The target is phosphoglycolate phosphatase from Sulfuracidifex: MKLAVWLDGVIYRIKLDEKLYEIYKNGSREIPSPPSAELHPDYGVLRKYERDMAILSPFSEEDTGKLVEIARLRPSFVISNSGKTKPSIEPYKRLFEVSGWDPLDVVSLGSSPLDLLSSRFYDSRVRVLCVNRGERCDRYSPTFVIDELNDMERALKVLRVI

The starting design is an 89-residue minibinder: SFEEDAQRLAEIAEERGISLSIDQRRALVAILLYEKDQGEDPLEELEDPEGREQFANIFVNAEFVEEDDEEAKEELLDLLREFVRKYFQ

Predicted structure:
């Protein structure tokens, strides 16, 4: 099983959907700077999966690198924003190009509607696990919903991917 | 419900000779739902020249249509406008 995790909502307490959607809708190539934000208290659960994990980020390569370093995570892949990000297909297109992963082996972990839209625009065979961070990704028909990352292992077993 | 909206969109598309994959119809419904959740009026946007251009950009970015295929853009715009007017208010 491979895991694709969004940095800005799942790992950090960052809510950027409104701005990212405006960038997307206007066809802009703007890359936002991350606001000052805290890590979610349950993010450390992700360390268990680091060897088979990719981090997806709406921020530049430089800013993404700093945020990943602060989180002390060592994912196998990091996909940063080069002018096109969620809800476009670009993050997942780039991930599968560089990783060689099979979409059928991937569970994507998101917290916002744009996270689900991005994977769904690319390939609906990517399963989407929605963590409830108050952004209502549950409204967008995810594969499964959890209230916190501590429930992730149980969810992965229910989905029969571990 | 989300799935009922996606099925309805696909049915209207078929009547217009437009084939929408499962991924395409779910993505389009999700965009429309997101618009409403942000307090926007998708029908008003799909009737306004600027709003229509923004939605056409979405279609191109999602690779539903080619950037230079104005006819395909107009077909999807008119489809979405009809769907929103009839079923998504």
């Amino acid at each position: 099983m491979k895991l694709a995790v969004w940095l800005d909502g799942v790992i950090y307490r960052i809510k950027l959907d409104e701005k990212l959607y405006e960038i997307y809708k206007n066809g802009s190539r703007e890359i936002p700077s991350p606001p000052s934000a805290e890590l979610h208290p349950d993010y450390g659960v992700l360390r268990k999966y680091e060897r088979d994990m990719a981090i997806l980020s709406p921020f530049s390569e430089e800013d993404t690198g700093k945020l990943v370093e602060i989180a002390r995570l060592r994912p196998s892949f990091v996909i940063s924003n080069s002018g096109k990000t969620k809800p476009s297909i670009e993050p997942y297109k780039r991930l599968f190009e560089v990783s060689g992963w099979d979409p059928l082996d991937v569970v994507s972990l998101g917290s916002s509607p744009l996270d689900l839209l991005s994977s769904r625009f690319y390939d609906s065979r990517v399963r989407v696990l929605c963590v409830n961070r108050g952004e209502r990704c549950d409204r967008y028909s995810p594969t499964f919903v959890i209230d916190e990352l501590n429930d992730m292992e149980r969810a992965l077993k229910v989905l029969r991917v571990i | 419900s989300f799935e009922e909206d996606a099925q309805r969109l696909a049915e209207i598309a078929e009547e217009r000779g437009i084939s929408l994959s499962i991924d395409q119809r779910r993505a389009l419904v999700a965009i429309l739902l997101y618009e409403k959740d942000q307090g926007e009026d998708p029908l008003e946007e799909l009737e306004d020249p600027e709003g229509r251009e923004q939605f056409a950009n979405i279609f191109v970015n999602a690779e539903f249509v080619e950037e230079d295929d104005e006819e395909a853009k107009e077909e999807l715009l008119d489809l979405l406008r009809e769907f929103v007017r009839k079923y998504f208010q």

The site on the target is largely helical. It offers aromatic and aliphatic surface at Tyr21, Tyr24, Pro113, Leu114, Leu117, Phe121 and Tyr140, along with the basic residues Lys25, Lys84, Lys93, Arg120 and Arg139 and a loop bearing Asp123 and Ser124. The binder meets it mainly through helices 2 and 4. All structures and binding outcomes here are computational estimates, and none has been measured. Each trial makes substitutions in the best binder so far, called the working design.

Q: Ala62, in binder helix 4, rests against target Phe121. What does Ala62Leu do?

A: Predicted binding is essentially unchanged, and alanine stays. Leucine also meets Phe121, but binder Ala30 and Phe64 lose contact with target Leu117 and Phe121, respectively. The extra bulk may simply trade one fit for another.

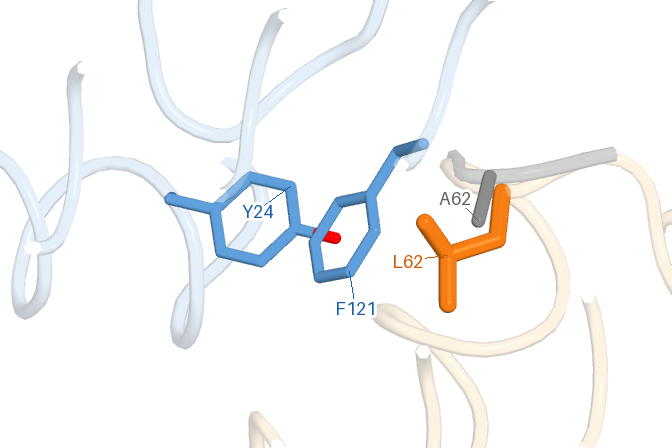
Ala62Leu is shown with the old side chain gray, the new one orange, and target Tyr24 and Phe121 blue. Throughout, dashed lines are the polar contacts of just the one model drawn; the text counts only contacts that most of the models share.

Q: Binder Glu35 in helix 2 lies against target Tyr21, hydrogen-bonds to it and forms a salt bridge with Lys25. Binder Gln54 in helix 4 touches target Lys25 and hydrogen-bonds to Asn26. How do Glu35Ile and Gln54Ser fare together?

A: Predicted affinity falls, and neither is kept. Ile35 only grazes Tyr21, while Ser54 still touches Lys25 but loses the bond to Asn26. The missing polar interactions are a likely cause, though the two effects are not separated.

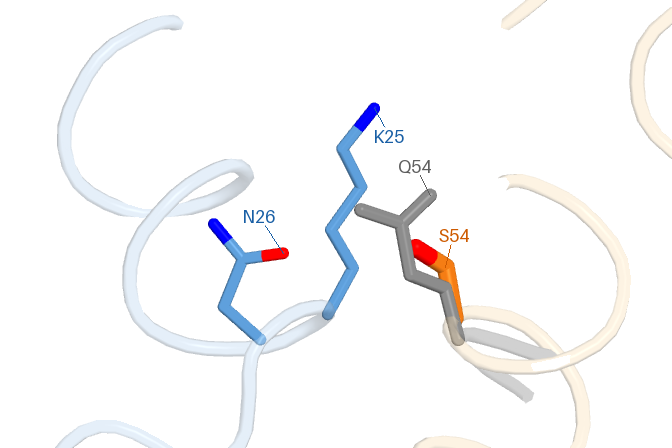
Gln54Ser appears beside target Lys25 and Asn26.

Q: Binder Tyr34 in helix 2 nestles among target Tyr21, Pro113, Leu114 and Tyr140, while binder Ala62 meets target Phe121. What follows from Tyr34Phe with Ala62Phe?

A: Predicted binding is reduced, so the working design stands. Phe34 keeps a backbone hydrogen bond to Tyr140 and reaches target Asp17, but stops packing against Tyr140. Phe62 adds target Tyr24 and Pro87, while binder Glu63 leaves target Ile89. Either the missing hydroxyl or the added bulk could be responsible.

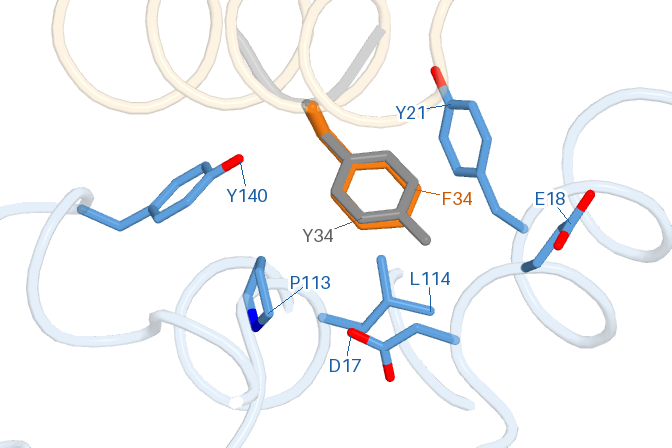
Tyr34Phe is drawn among target residues including Asp17, Tyr21, Pro113, Leu114 and Tyr140.

Q: The methyl group of binder Ala27, in helix 2, touches target Phe121. What happens with Ala27Gly?

A: Predicted binding is improved, and Gly27 enters the working design. Glycine only brushes target Leu117 and Phe121, and binder Arg26 no longer sits close to target Arg120. Removing the methyl may let the helix settle with less repulsion between these arginines.

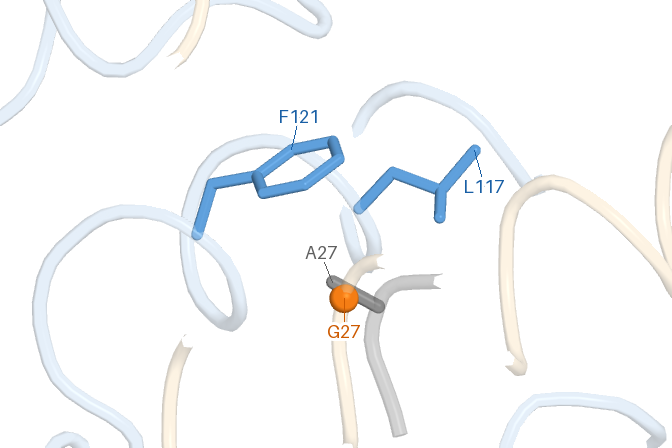
Ala27Gly is shown with target Leu117 and Phe121.

Q: Binder Gln38 in helix 2 grazes target Glu18, and binder Ile58 in helix 4 leans on target Tyr24. What is the effect of Gln38Asn with Ile58Pro?

A: Predicted affinity falls sharply, and both are dropped. Asn38 has no lasting target contact. Pro58 still meets Tyr24 and makes a backbone hydrogen bond to it, but binder Gln54 loses target Lys25 and Asn26. Proline lacks the amide hydrogen a helix relies on, so distortion of helix 4 is plausible, although it is not tested alone.

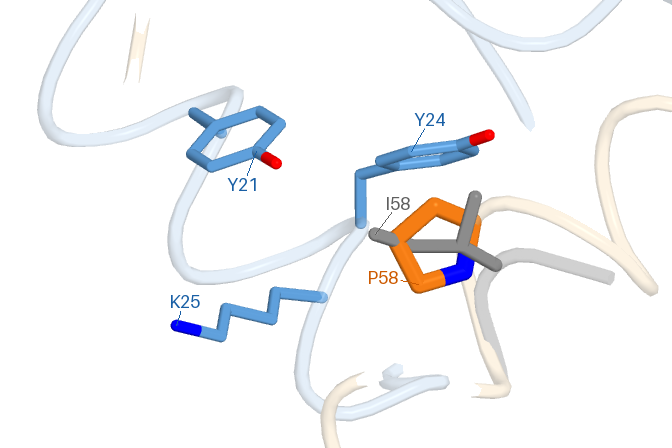
Ile58Pro is pictured near target Tyr21, Tyr24 and Lys25.

Q: Binder Ile22 in helix 2 makes only glancing contact with target Ser124. How does Ile22Glu fare?

A: By the model, this variant is less likely to bind, and it is set aside. Glu22 finds no steady partner on the target. Binder Ile58 gains contacts with target Tyr24 and Lys25, but binder Arg26 again approaches target Arg120. The cost therefore seems indirect.

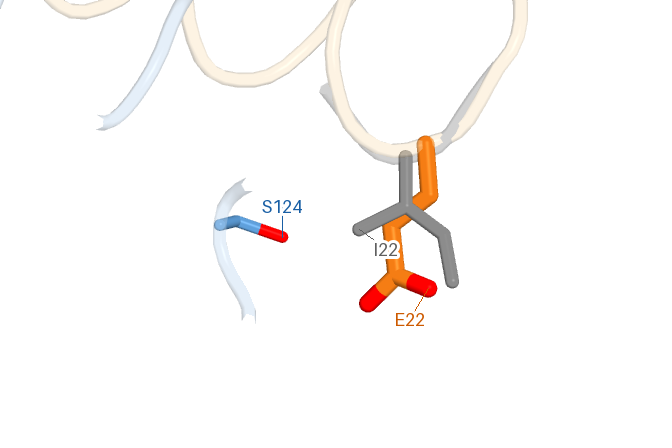
Ile22Glu appears with target Ser124.

Q: Binder Phe2 in helix 1 touches target Ser141, and binder Ala30 in helix 2 sits against target Leu117. What do Phe2Trp and Ala30Phe do together?

A: Predicted binding is greatly reduced, and neither is kept. The model cannot place this binder reliably, so its contacts are unknown. A phenyl ring may not fit where a methyl group already meets Leu117, though this trial cannot exclude a role for the tryptophan.

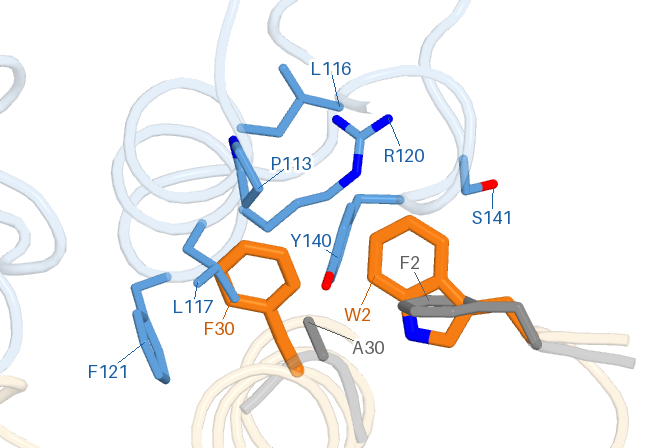
Phe2Trp and Ala30Phe are laid onto the working design's pose, near target residues including Leu117, Phe121, Tyr140 and Ser141.

Q: Binder Leu33 in helix 2 lies against target Arg139 and Tyr140, and binder Glu45 in helix 3 forms a salt bridge with target Lys25. What comes of Leu33Asn with Glu45Ile?

A: The pair is predicted to destabilize the complex and is not retained. Asn33 scarcely reaches Tyr140, Ile45 makes no consistent contact with the target, and binder Arg26 nears target Arg120. Lost packing and a lost charge pair could both contribute.

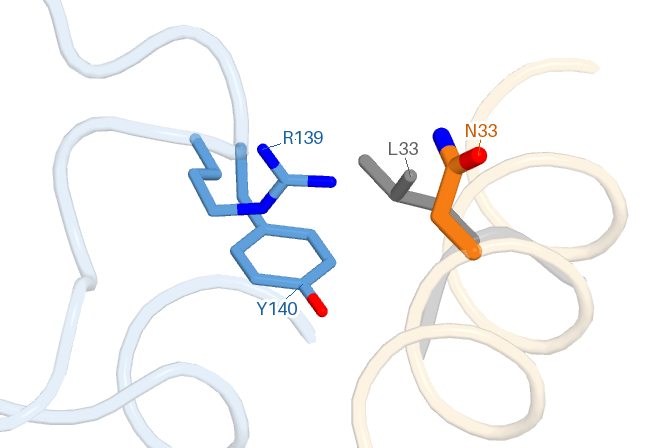
Leu33Asn is drawn beside target Arg139 and Tyr140.

Q: Binder Arg26 in helix 2 now just brushes target Ser124, while binder Ala62 still meets target Phe121. What is the result of Arg26Asn with Ala62Met?

A: Predicted affinity falls, and the working design stands. Asn26 touches target Arg120 and Met62 meets Phe121, but binder Phe2, Ile31 and Phe64 lose target Ser141, Leu117 and Phe121, respectively. Like leucine and phenylalanine at position 62, methionine may displace other contacts, although its effect is not isolated.

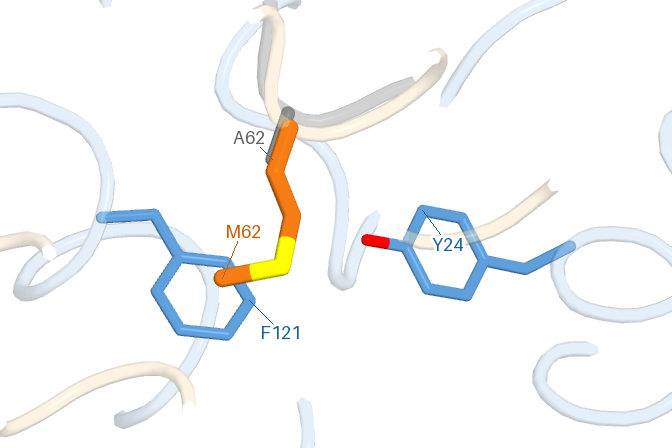
Ala62Met is shown near target Tyr24 and Phe121.

Q: Binder Ile31 in helix 2 presses against target Leu117 and Phe121. Binder Asn61 in helix 4 touches target Tyr24 and hydrogen-bonds to its backbone. How do Ile31Asn and Asn61Asp fare?

A: The pair is predicted to stabilize the complex, and both join the working design. Asn31 keeps both contacts and adds a hydrogen bond to target Tyr21. Asp61 still touches Tyr24 and trades the backbone bond for a salt bridge with target Lys84 and a hydrogen bond to Ser88. These new polar partners probably outweigh a lost bond between binder Asn57 and the target Lys25 backbone, but neither substitution can be credited alone.

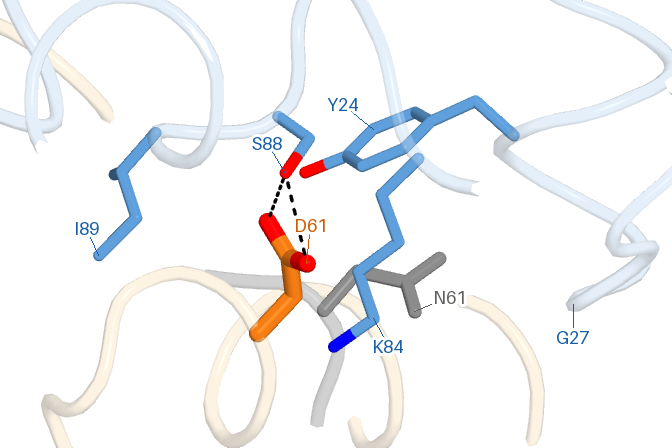
Asn61Asp appears among target residues including Tyr24, Lys84, Ser88 and Ile89.

Q: Binder Phe2 meets target Ser141, and binder Gln54 touches target Lys25 while hydrogen-bonding to Asn26. What happens with Phe2Ile and Gln54Asp?

A: Predicted binding is about the same, so neither is adopted. Ile2 reaches both target Tyr140 and Ser141, whereas Asp54 stays against Lys25 but loses the bond to Asn26. A gain and a loss may cancel, or both may be minor.

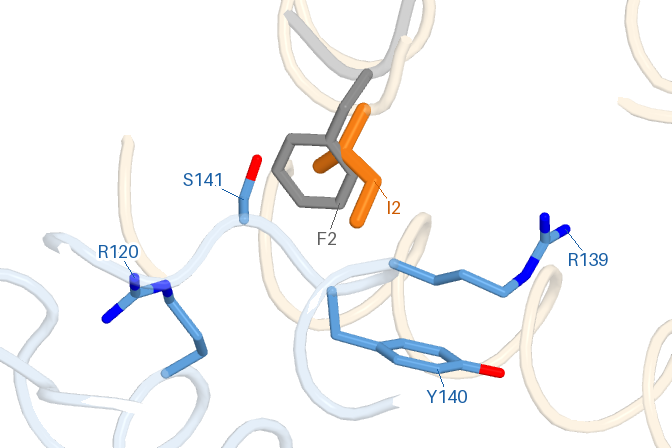
Phe2Ile is pictured with target Arg120, Arg139, Tyr140 and Ser141.

Q: Binder Leu28 in helix 2 lightly brushes target Phe121. What does Leu28Glu do?

A: The variant is far less likely to bind, by the model, and leucine stays. No reliable arrangement of the complex emerges. Losing so slight a contact hardly explains this. Leucine may instead support the binder's own core, where a buried charge would be costly.

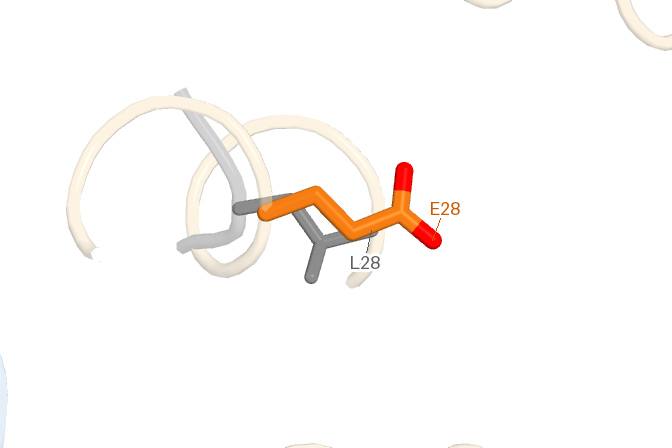
Leu28Glu is laid onto the working design's pose, with no target residue close enough to be drawn.

Q: Binder Asn31 hydrogen-bonds to target Tyr21 and lies against Leu117 and Phe121. Binder Phe2 and Ala62 meet target Ser141 and Phe121, respectively. What follows from Phe2Trp, Asn31Gln and Ala62Gly?

A: Predicted binding is reduced, and all three are dropped. Gln31 keeps the Tyr21 bond, but both it and binder Ala30 lose Leu117. Gly62 leaves Phe121 and only grazes target Ile89. Looser packing on this hydrophobic patch is a likely cause. Trp2 still meets Ser141, which suggests that Ala30Phe is the more disruptive half of the earlier pair.

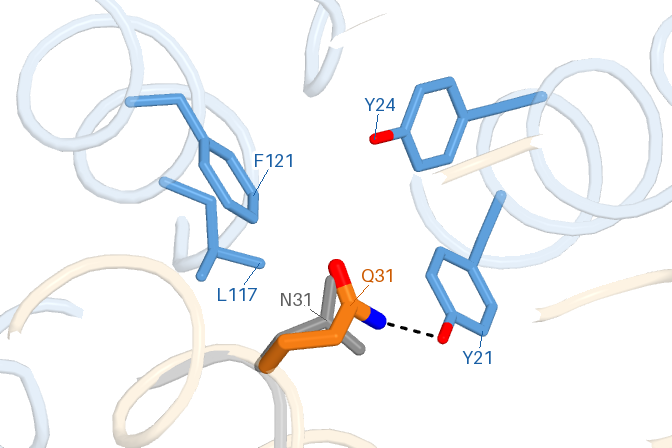
Asn31Gln is shown with target Tyr21, Tyr24, Leu117 and Phe121.

Q: Binder Asp37 in helix 2 forms a salt bridge with target Arg139 and a hydrogen bond to Tyr140. What is the effect of Asp37Trp?

A: Predicted affinity falls, and aspartate remains. Tryptophan lies against target Pro113, Arg139 and Tyr140 but makes neither polar interaction, and binder Ala30 loses target Leu117. Broader packing apparently cannot replace a matched charge and hydrogen bond.

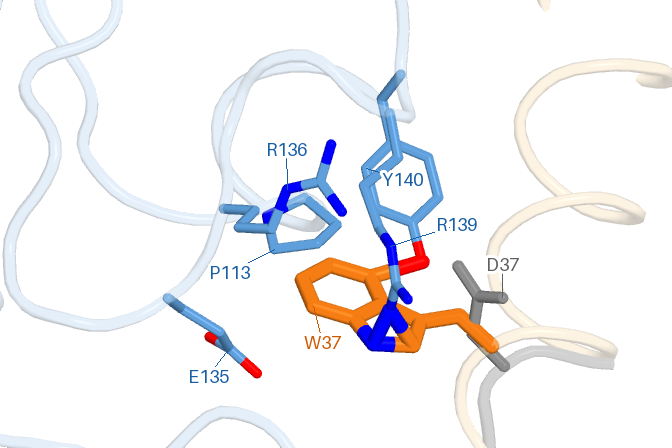
Asp37Trp is drawn among target residues including Pro113, Arg139 and Tyr140.

Q: Binder Asp23 in helix 2 sits against target Asp123 and hydrogen-bonds to the side chain and backbone of Ser124. Binder Phe64, in a loop, touches target Phe121. What comes of Asp23Ser with Phe64Ile?

A: Predicted affinity rises, and both are carried forward. Ser23 keeps both hydrogen bonds without putting a negative charge beside Asp123. Ile64 has no lasting target contact, while binder Leu28 settles against Phe121 and binder Asp61 bonds to the backbone of target Ile89. Relief of repulsion is a plausible reason, though the two substitutions are not tested apart.

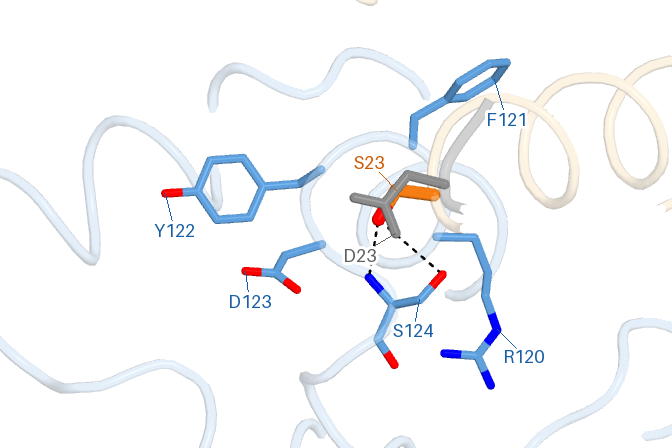
Asp23Ser appears beside target residues including Phe121, Asp123 and Ser124.

Q: Binder Phe2 meets target Ser141, while binder Ile22 and Gln38 graze target Ser124 and Glu18, respectively. How do Phe2Ile, Ile22Glu and Gln38Ile fare together?

A: Predicted binding is improved, and all three enter the working design. Ile2 adds target Tyr140, Ile38 rests against target Tyr21, and Glu22 only brushes Ser124. Binder Ile58 loses a contact with target Phe121. The new packing on two tyrosines may drive the gain. Ile22Glu reduces predicted binding when tried alone, so here it may merely be tolerated.

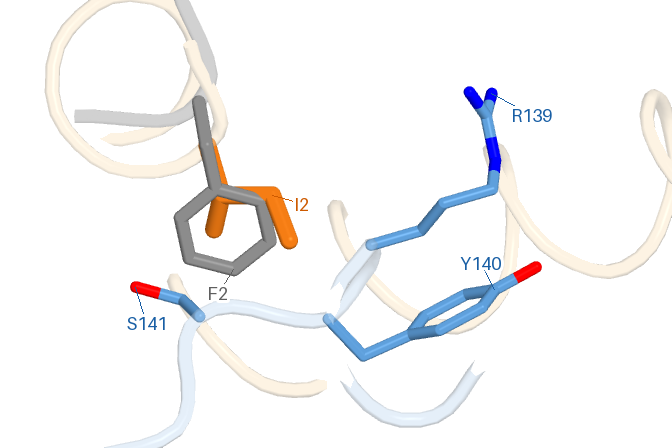
Phe2Ile is shown with target Arg139, Tyr140 and Ser141.

This last working design is the best overall, with a confidently modelled interface and predicted binding far better than at the start: SIEEDAQRLAEIAEERGISLSESQRRGLVANLLYEKDIGEDPLEELEDPEGREQFANIFVDAEIVEEDDEEAKEELLDLLREFVRKYFQ

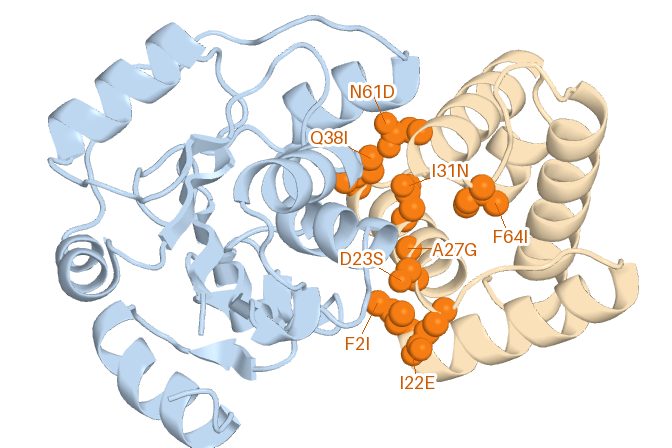
The final complex is shown with the target pale blue, the binder pale orange, and side chains that differ from the start as orange spheres.

The predictions favor a binder whose helices 2 and 4 fit closely over target Leu117 and Phe121. That means small side chains at binder Gly27, Ala30 and Ala62, a hydrophobic Leu28, and a compact Asn31 that also hydrogen-bonds to target Tyr21. Around this center, binder Ile2, Leu33, Tyr34, Ile38 and Ile58 supply aliphatic or aromatic surface to target Tyr21, Tyr24 and Tyr140.

The favored design also pairs acids with the target's basic residues: binder Glu35 and Glu45 with Lys25, Asp37 with Arg139, Asp61 with Lys84, and Glu63 with Lys93. Neutral hydrogen-bonding side chains suit binder position 23, beside target Asp123 and Ser124, and position 54, beside target Asn26.

The predictions argue against glutamate at binder position 28 and tryptophan at 37, each tested alone. With less certainty, because the substitutions come in combinations, they also disfavor a large ring at 30, proline at 58, and trading the acids that face target Lys25 for hydrophobic side chains.